Nanobody design against a Bartonella type IV secretion system protein

The site on this type IV secretion system protein, from an unclassified Bartonella, mixes hydrophobic side chains with amides and charges across helices, strands and loops. A binder had to cover the nonpolar surface without leaving buried polar groups unpartnered. All structures and outcomes here were computational predictions, with no experimental measurements behind them.

Target sequence: MRNWLIGARTVYVDMRAEQDLINQTYSMTLPQSPAYRMLVEYHQQNDPYSRSANETVEVQVNAVIAISDDTWQIEWTETTRARTGAVNETKLWQATATVILATPKTEQQMMSNPIGLFVKQFAWTPRL

Starting nanobody: QVQLQESGGGLVQAGGSLRLSCAASGNIFDVQEIGWYRQAPGKERELVASIRYYIFTNYADSVKGRFTISRDNAKNTVYLQMNSLKPEDTAVYYCAARLIDFDEDTREFDDTITYWGQGTQVTVSS

Predicted complex (target, then binder):
Amino acid sequence: MRNWLIGARTVYVDMRAEQDLINQTYSMTLPQSPAYRMLVEYHQQNDPYSRSANETVEVQVNAVIAISDDTWQIEWTETTRARTGAVNETKLWQATATVILATPKTEQQMMSNPIGLFVKQFAWTPRL
Amino acid sequence: QVQLQESGGGLVQAGGSLRLSCAASGNIFDVQEIGWYRQAPGKERELVASIRYYIFTNYADSVKGRFTISRDNAKNTVYLQMNSLKPEDTAVYYCAARLIDFDEDTREFDDTITYWGQGTQVTVSS
Repeated sequence: MRNWLIGARTVYVDMRAEQDLINQTYSMTLPQSPAYRMLVEYHQQNDPYSRSANETVEVQVNAVIAISDDTWQIEWTETTRARTGAVNETKLWQATATVILATPKTEQQMMSNPIGLFVKQFAWTPRL
Repeated sequence: QVQLQESGGGLVQAGGSLRLSCAASGNIFDVQEIGWYRQAPGKERELVASIRYYIFTNYADSVKGRFTISRDNAKNTVYLQMNSLKPEDTAVYYCAARLIDFDEDTREFDDTITYWGQGTQVTVSS
């Protein structure tokens, strides 16, 4: 869960490193699932290539809590910085994610998700 | 199930431009990778450009800097902008979409499925 979230929310200046994080997140996201569709829509609205031109986002995971056998709560802090390095914002976030275990099949899945833990549904929101 | 329909092909003089469109029906958001292939007479079909996970573009060396792939998800459409066209770009251009299917009952992934369009002819005259 930790690596799935870090890959989804982190914005690096180095696009190769950013691609690696995003590849990791998608390899832990169940194809044809609500989570997959939401993640694609999120990245379309928040294109990491366009964002990295203006900002970076650092993710610090604060808690990962099993709510049930298949549902996790994640809490994290995002620090958004200008390209100068100045902190523009620090914001607390939370998410709930539902997961499934499945045998990895593709090379990317086996490399990045050998445990076979896939997110099938999620929701995230800022904390007040 | 994804169905693909190409358009925008035609005859153009060398140095000209064309924009190909691939209209998709079905759930294109579930597609792992979508892109353009081409096949010239007497040659094997080759990858021209693709986009994976909405983000990662890949181009054949022969088209880098001249061709651009893009997506418009509101229209379920993928585009190939072809600039500085050369006679060697003459081919039938195919849209293709790759999908990894998952069986929730068995918790197993099926083999990758590729859906192909019918193709659109691009002819570049000297």

Numbering is sequential along each chain and follows no antibody convention. Initially, the binder's CDR1 and CDR2 loops lay mainly against helices, with Y53 on target Y26 and Y36, and Y54 on target V40 and Q44. CDR3 placed F102 and F109 on the strands and loops around target L30. Each step mutated the baseline, meaning the best design so far.

In step 1, F56T ranked higher and became the baseline. This CDR2 phenylalanine had rested against target Q19 and I22. Threonine kept Q19, gave up I22, and both touched and hydrogen-bonded to target Y49, suggesting that a small hydroxyl side chain suited this partly polar spot. Among the changes elsewhere, binder R107 gained a hydrogen bond to the target L101 backbone, while binder D111 lost its salt bridge to target K105.

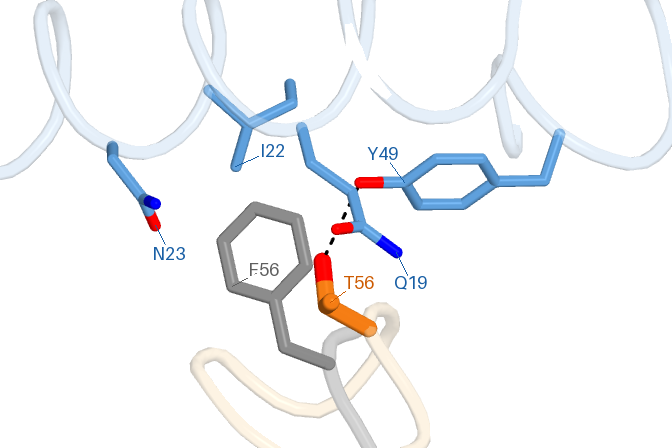
F56T with target Q19, I22, N23 and Y49, showing the old side chain in gray, the new in orange and target residues in blue. These views use one predicted model apiece and draw its polar contacts as dashes; only those that persist from model to model count as bonds in the text.

Step 2 combined N27W and I100W, and ranked far lower. Binder N27 in CDR1 had only grazed target R37, while binder I100 in CDR3 had lain against target P31 and T106. The mutant could not be placed reliably. One or both tryptophans may have been too bulky, but their effects could not be separated.

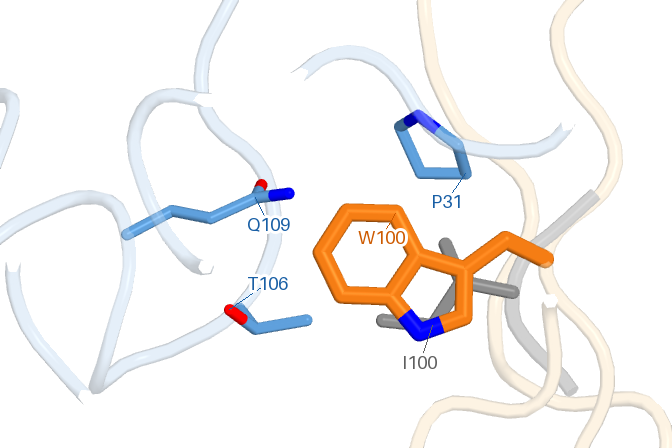
Binder I100W with target P31, T106 and Q109.

F109I and D111N, both in CDR3, made up step 3 and were predicted to be very damaging. F109 had spanned target L30, P31, A102, T103, K105, Q109 and F118. Isoleucine lost L30 and met T103 and K105 through backbone hydrogen bonds instead, while N111 retained little of the aspartate's contact with target T106. A new salt bridge from binder E108 to target K105 did not compensate. Losing the broad ring, the negative charge or both could account for the drop.

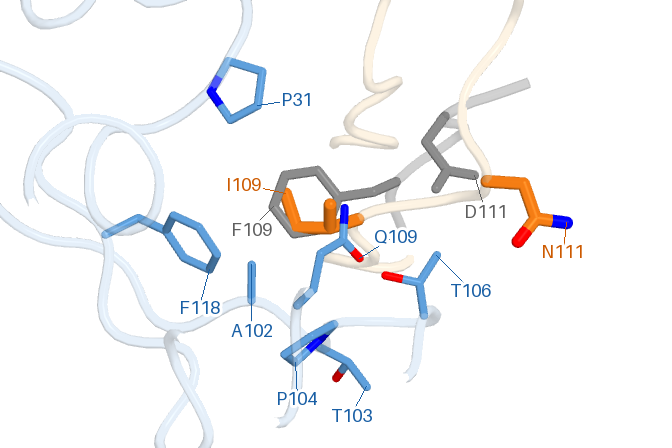
F109I and D111N with target P31, A102, T103, P104, T106, Q109 and F118.

With E104K and F109G in step 4, the nanobody was much less likely to bind, by the model. No dependable bound arrangement emerged. Glycine removed the ring that had reached from target L30 to F118, and lysine reversed a CDR3 charge that had sat at the fringe of target K120. Lost packing and charge repulsion were both plausible causes.

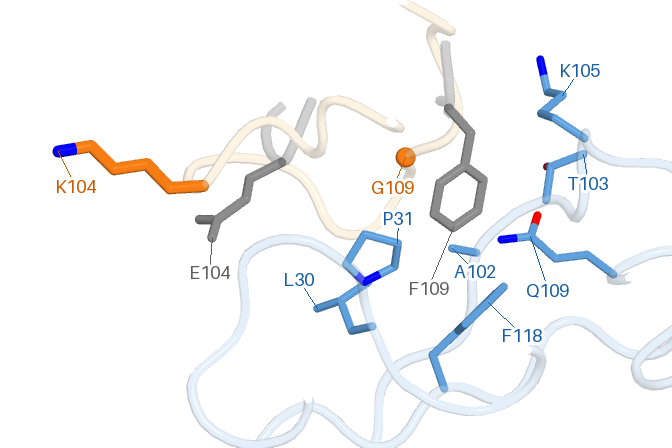
F109G and E104K with target L30, P31, A102, T103, K105, Q109 and F118.

Step 5 paired V31I with T57K and was predicted to be advantageous, so both joined the baseline. In CDR1, residue 31 kept its backbone hydrogen bond to target Y36. In CDR2, T57 had brushed target Q19, whereas K57 found no lasting partner. Binder N58 gained a hydrogen bond to target Q19, and binder Q32 lost one to target Y36. These contacts neither clearly explained the gain nor singled out one mutation.

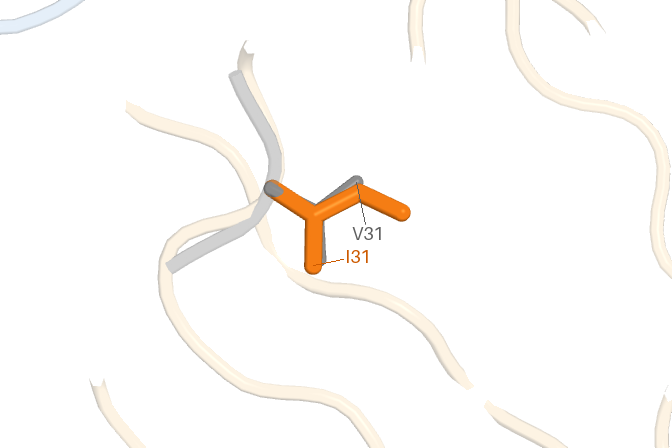
V31I, with no target residue close enough to be drawn.

I31W ranked lower in step 6. The backbone hydrogen bond to target Y36 survived, but the indole added no contact, and binder N58 lost its bond to target Q19. Since this position met the target through its main chain, a large ring may only have disturbed the neighboring loops.

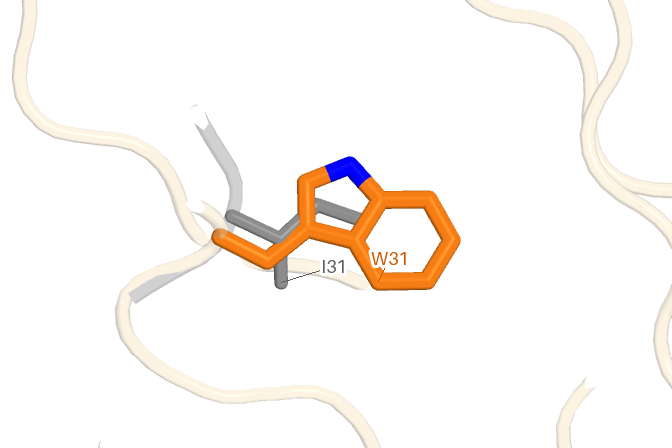
I31W, with no target residue near enough to show.

In step 7, R107F was predicted to be strongly damaging. The CDR3 arginine had lain along target I100 and A102 and hydrogen-bonded to the backbone of target L101. Phenylalanine merely skimmed this stretch, and binder F102 lost a backbone hydrogen bond to target Q32. Arginine probably fitted because it combines a flexible hydrocarbon stem with hydrogen-bond donors, which a phenyl ring lacks.

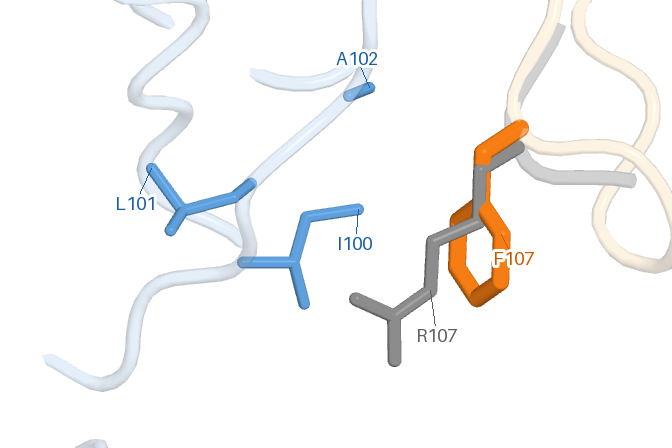
R107F with target I100, L101 and A102.

Step 8, I55N, left the design less likely to bind, by the model. The CDR2 isoleucine had nestled among target I22, H43, P48 and Y49, of which asparagine kept only Y49. Binder Y54 shifted its contacts, and binder T56 let go of target Y49. A polar amide appeared to be a poor filler for this largely nonpolar patch.

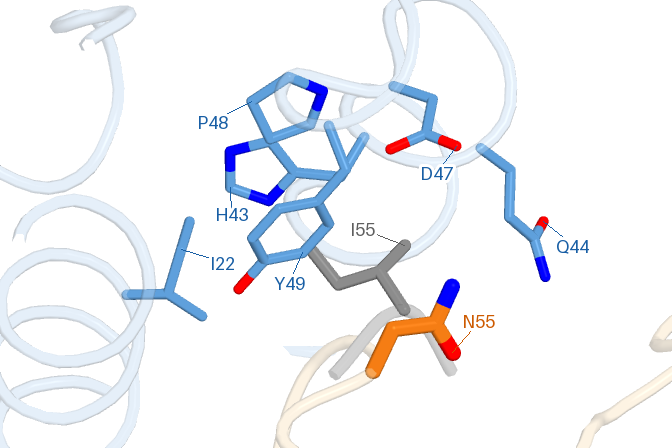
I55N with target I22, H43, Q44, D47, P48 and Y49.

D30S, in step 9, ranked below the baseline. Serine preserved this CDR1 position's contact with target Q32 and even added a hydrogen bond to it. However, binder F102 lost its backbone bond to that same glutamine, and binder Y54 left target Q44. The new bond may simply have displaced another, and removing a negative charge near target R37 may also have mattered.

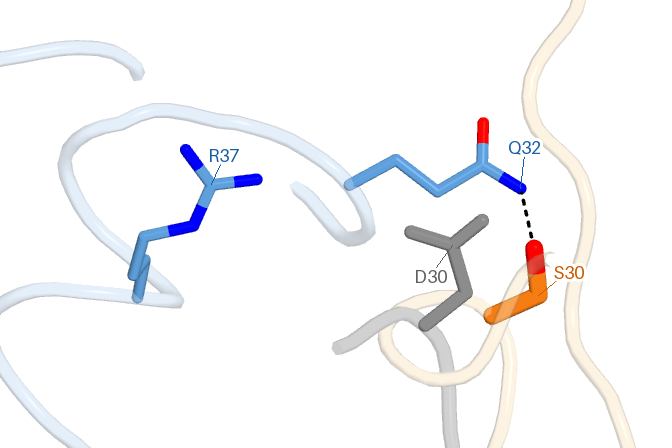
D30S with target Q32 and R37.

Step 10 introduced D111Y, which ranked much lower. Aspartate had touched target K105 and T106, but tyrosine kept only K105. Binder R107 also lost contact with target A102, although binder E104 gained a salt bridge to target K120. A small acidic group probably suited the neighborhood of K105 better than a neutral ring, even without a steady salt bridge.

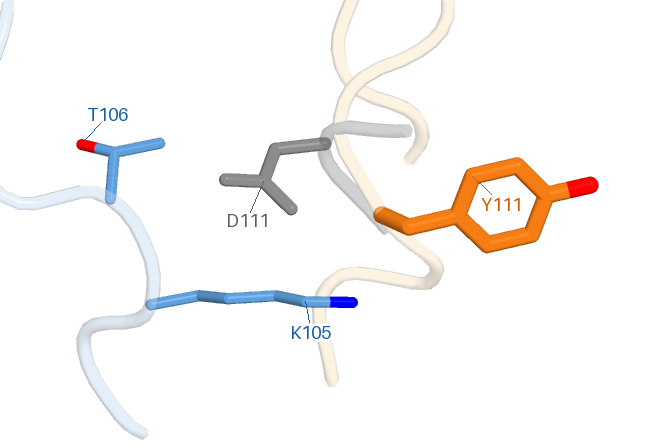
D111Y with target K105 and T106.

Together, F29L and R52L in step 11 were predicted to be highly damaging. In CDR1, L29 still lay against target R37. In CDR2, L52 could not reproduce the arginine's hydrogen bond to target N23, and binder T56 switched its own bond from target Y49 to N23. That rearranged polar network was a possible cause, though loss of the F29 ring could have contributed.

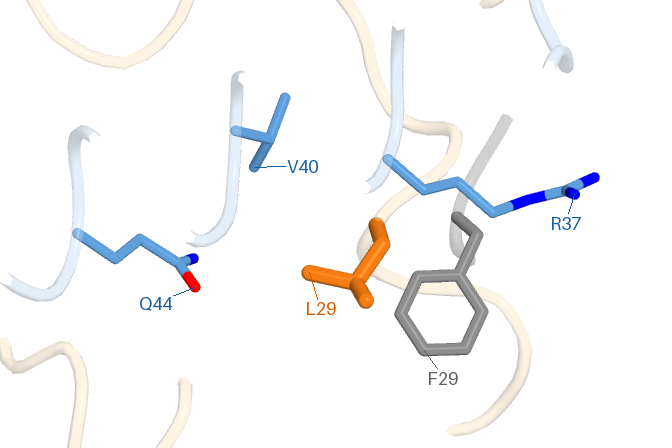
F29L with target R37, V40 and Q44.

Step 12 coupled R52L with R107L and ranked far below the baseline. Residue 52 again lost its bond to target N23, with the same switch by binder T56. L107 retained target I100 but lost A102 and the L101 backbone bond. Leucine seemed unable to replace arginine's reach and hydrogen bonding, though each mutation's share was unknown.

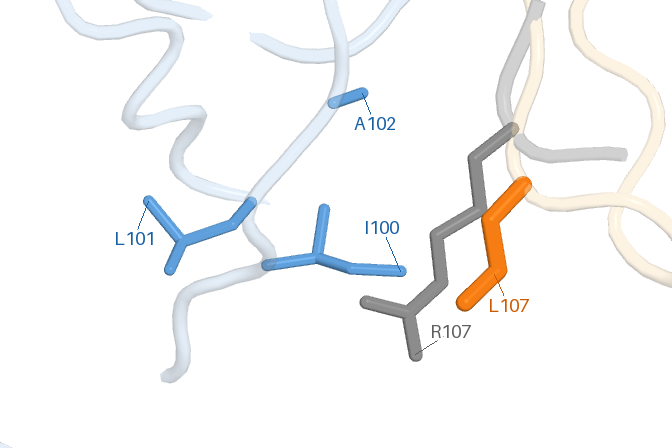
R107L with target I100, L101 and A102.

For I55M in step 13, binding was less likely, by the model. Methionine kept the isoleucine's partners and also reached target Y26, while binder T56 stopped resting against target Y49. A wider reach was therefore not enough. Taken with I55N, this suggested a preference for a compact, branched hydrophobic side chain.

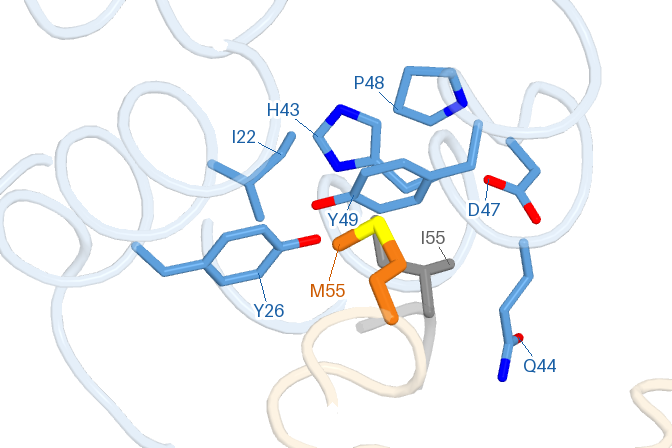
I55M with target I22, Y26, H43, Q44, D47, P48 and Y49.

In step 14, D30E with N58G ranked higher, and both were carried forward. E30 maintained contact with target Q32, while G58 in CDR2 gave up the hydrogen bond to target Q19, so that bond was evidently dispensable here. Binder N73 settled against target Q44, and binder E104 formed a salt bridge with target K120. A longer acid or a more flexible loop may have improved the seating, but neither was tested alone.

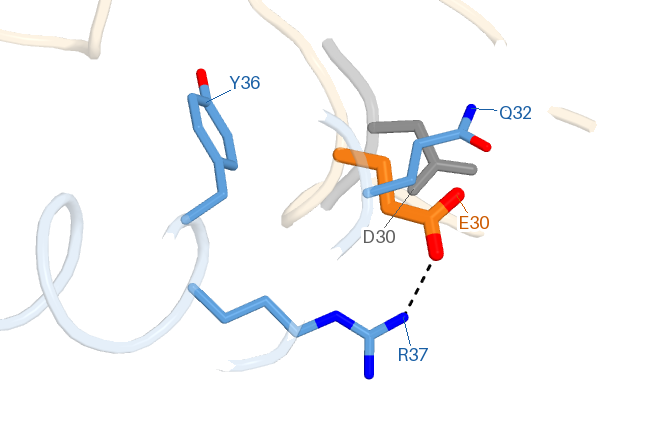
D30E with target Q32, Y36 and R37.

Step 15, I31F, was predicted to be severely damaging. The backbone hydrogen bond to target Y36 disappeared, binder F29 moved from target R37 to V40, and binder E30 lost target Q32. The ring apparently displaced CDR1. Size alone was not the explanation, since the larger tryptophan had kept the bond on an earlier baseline.

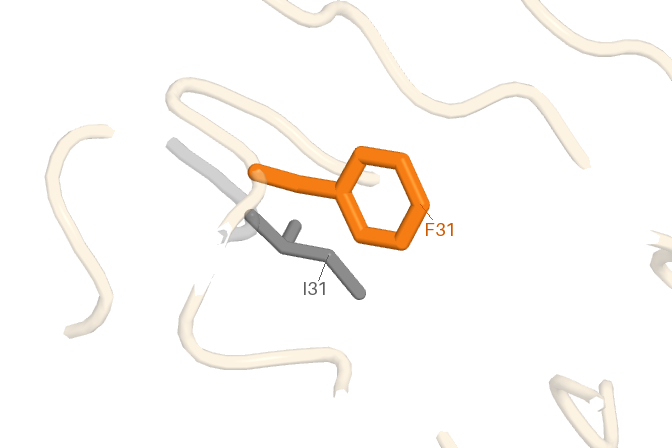
I31F, with no target residue within drawing distance.

The best design came from step 14 and carried D30E, V31I, F56T, T57K and N58G. It ranked far higher than the start, and its interface was predicted with confidence.

Final nanobody: QVQLQESGGGLVQAGGSLRLSCAASGNIFEIQEIGWYRQAPGKERELVASIRYYITKGYADSVKGRFTISRDNAKNTVYLQMNSLKPEDTAVYYCAARLIDFDEDTREFDDTITYWGQGTQVTVSS

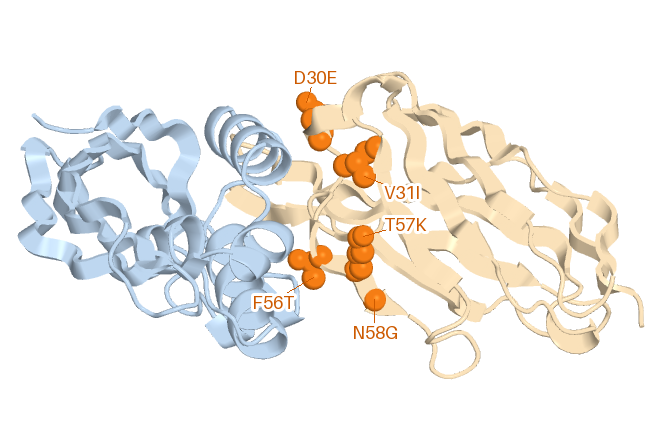
The final complex, with the target pale blue, the binder pale orange and side chains that differ from the start as orange spheres.

On the target's helices, the predictions favored a binder with branched, hydrophobic I55, a small hydroxyl side chain at 56, and R52 bonding to target N23, alongside the unvaried Y53 and Y54. In CDR1 they favored an acid at 30 and an aliphatic residue at 31 whose backbone could reach target Y36. On the strands and loops, they favored aromatic F109 beside the unvaried F102, R107 bonding to the target L101 backbone, and a small acid at 111. Support for binder R52 and F109, as for E30, K57 and G58, came only from paired mutations. The binder changes to avoid, by these predictions, were aromatic rings at 31, 107 or 111, asparagine or methionine at 55, serine at 30, and combinations that removed R52 or F109 or put tryptophans at 27 and 100.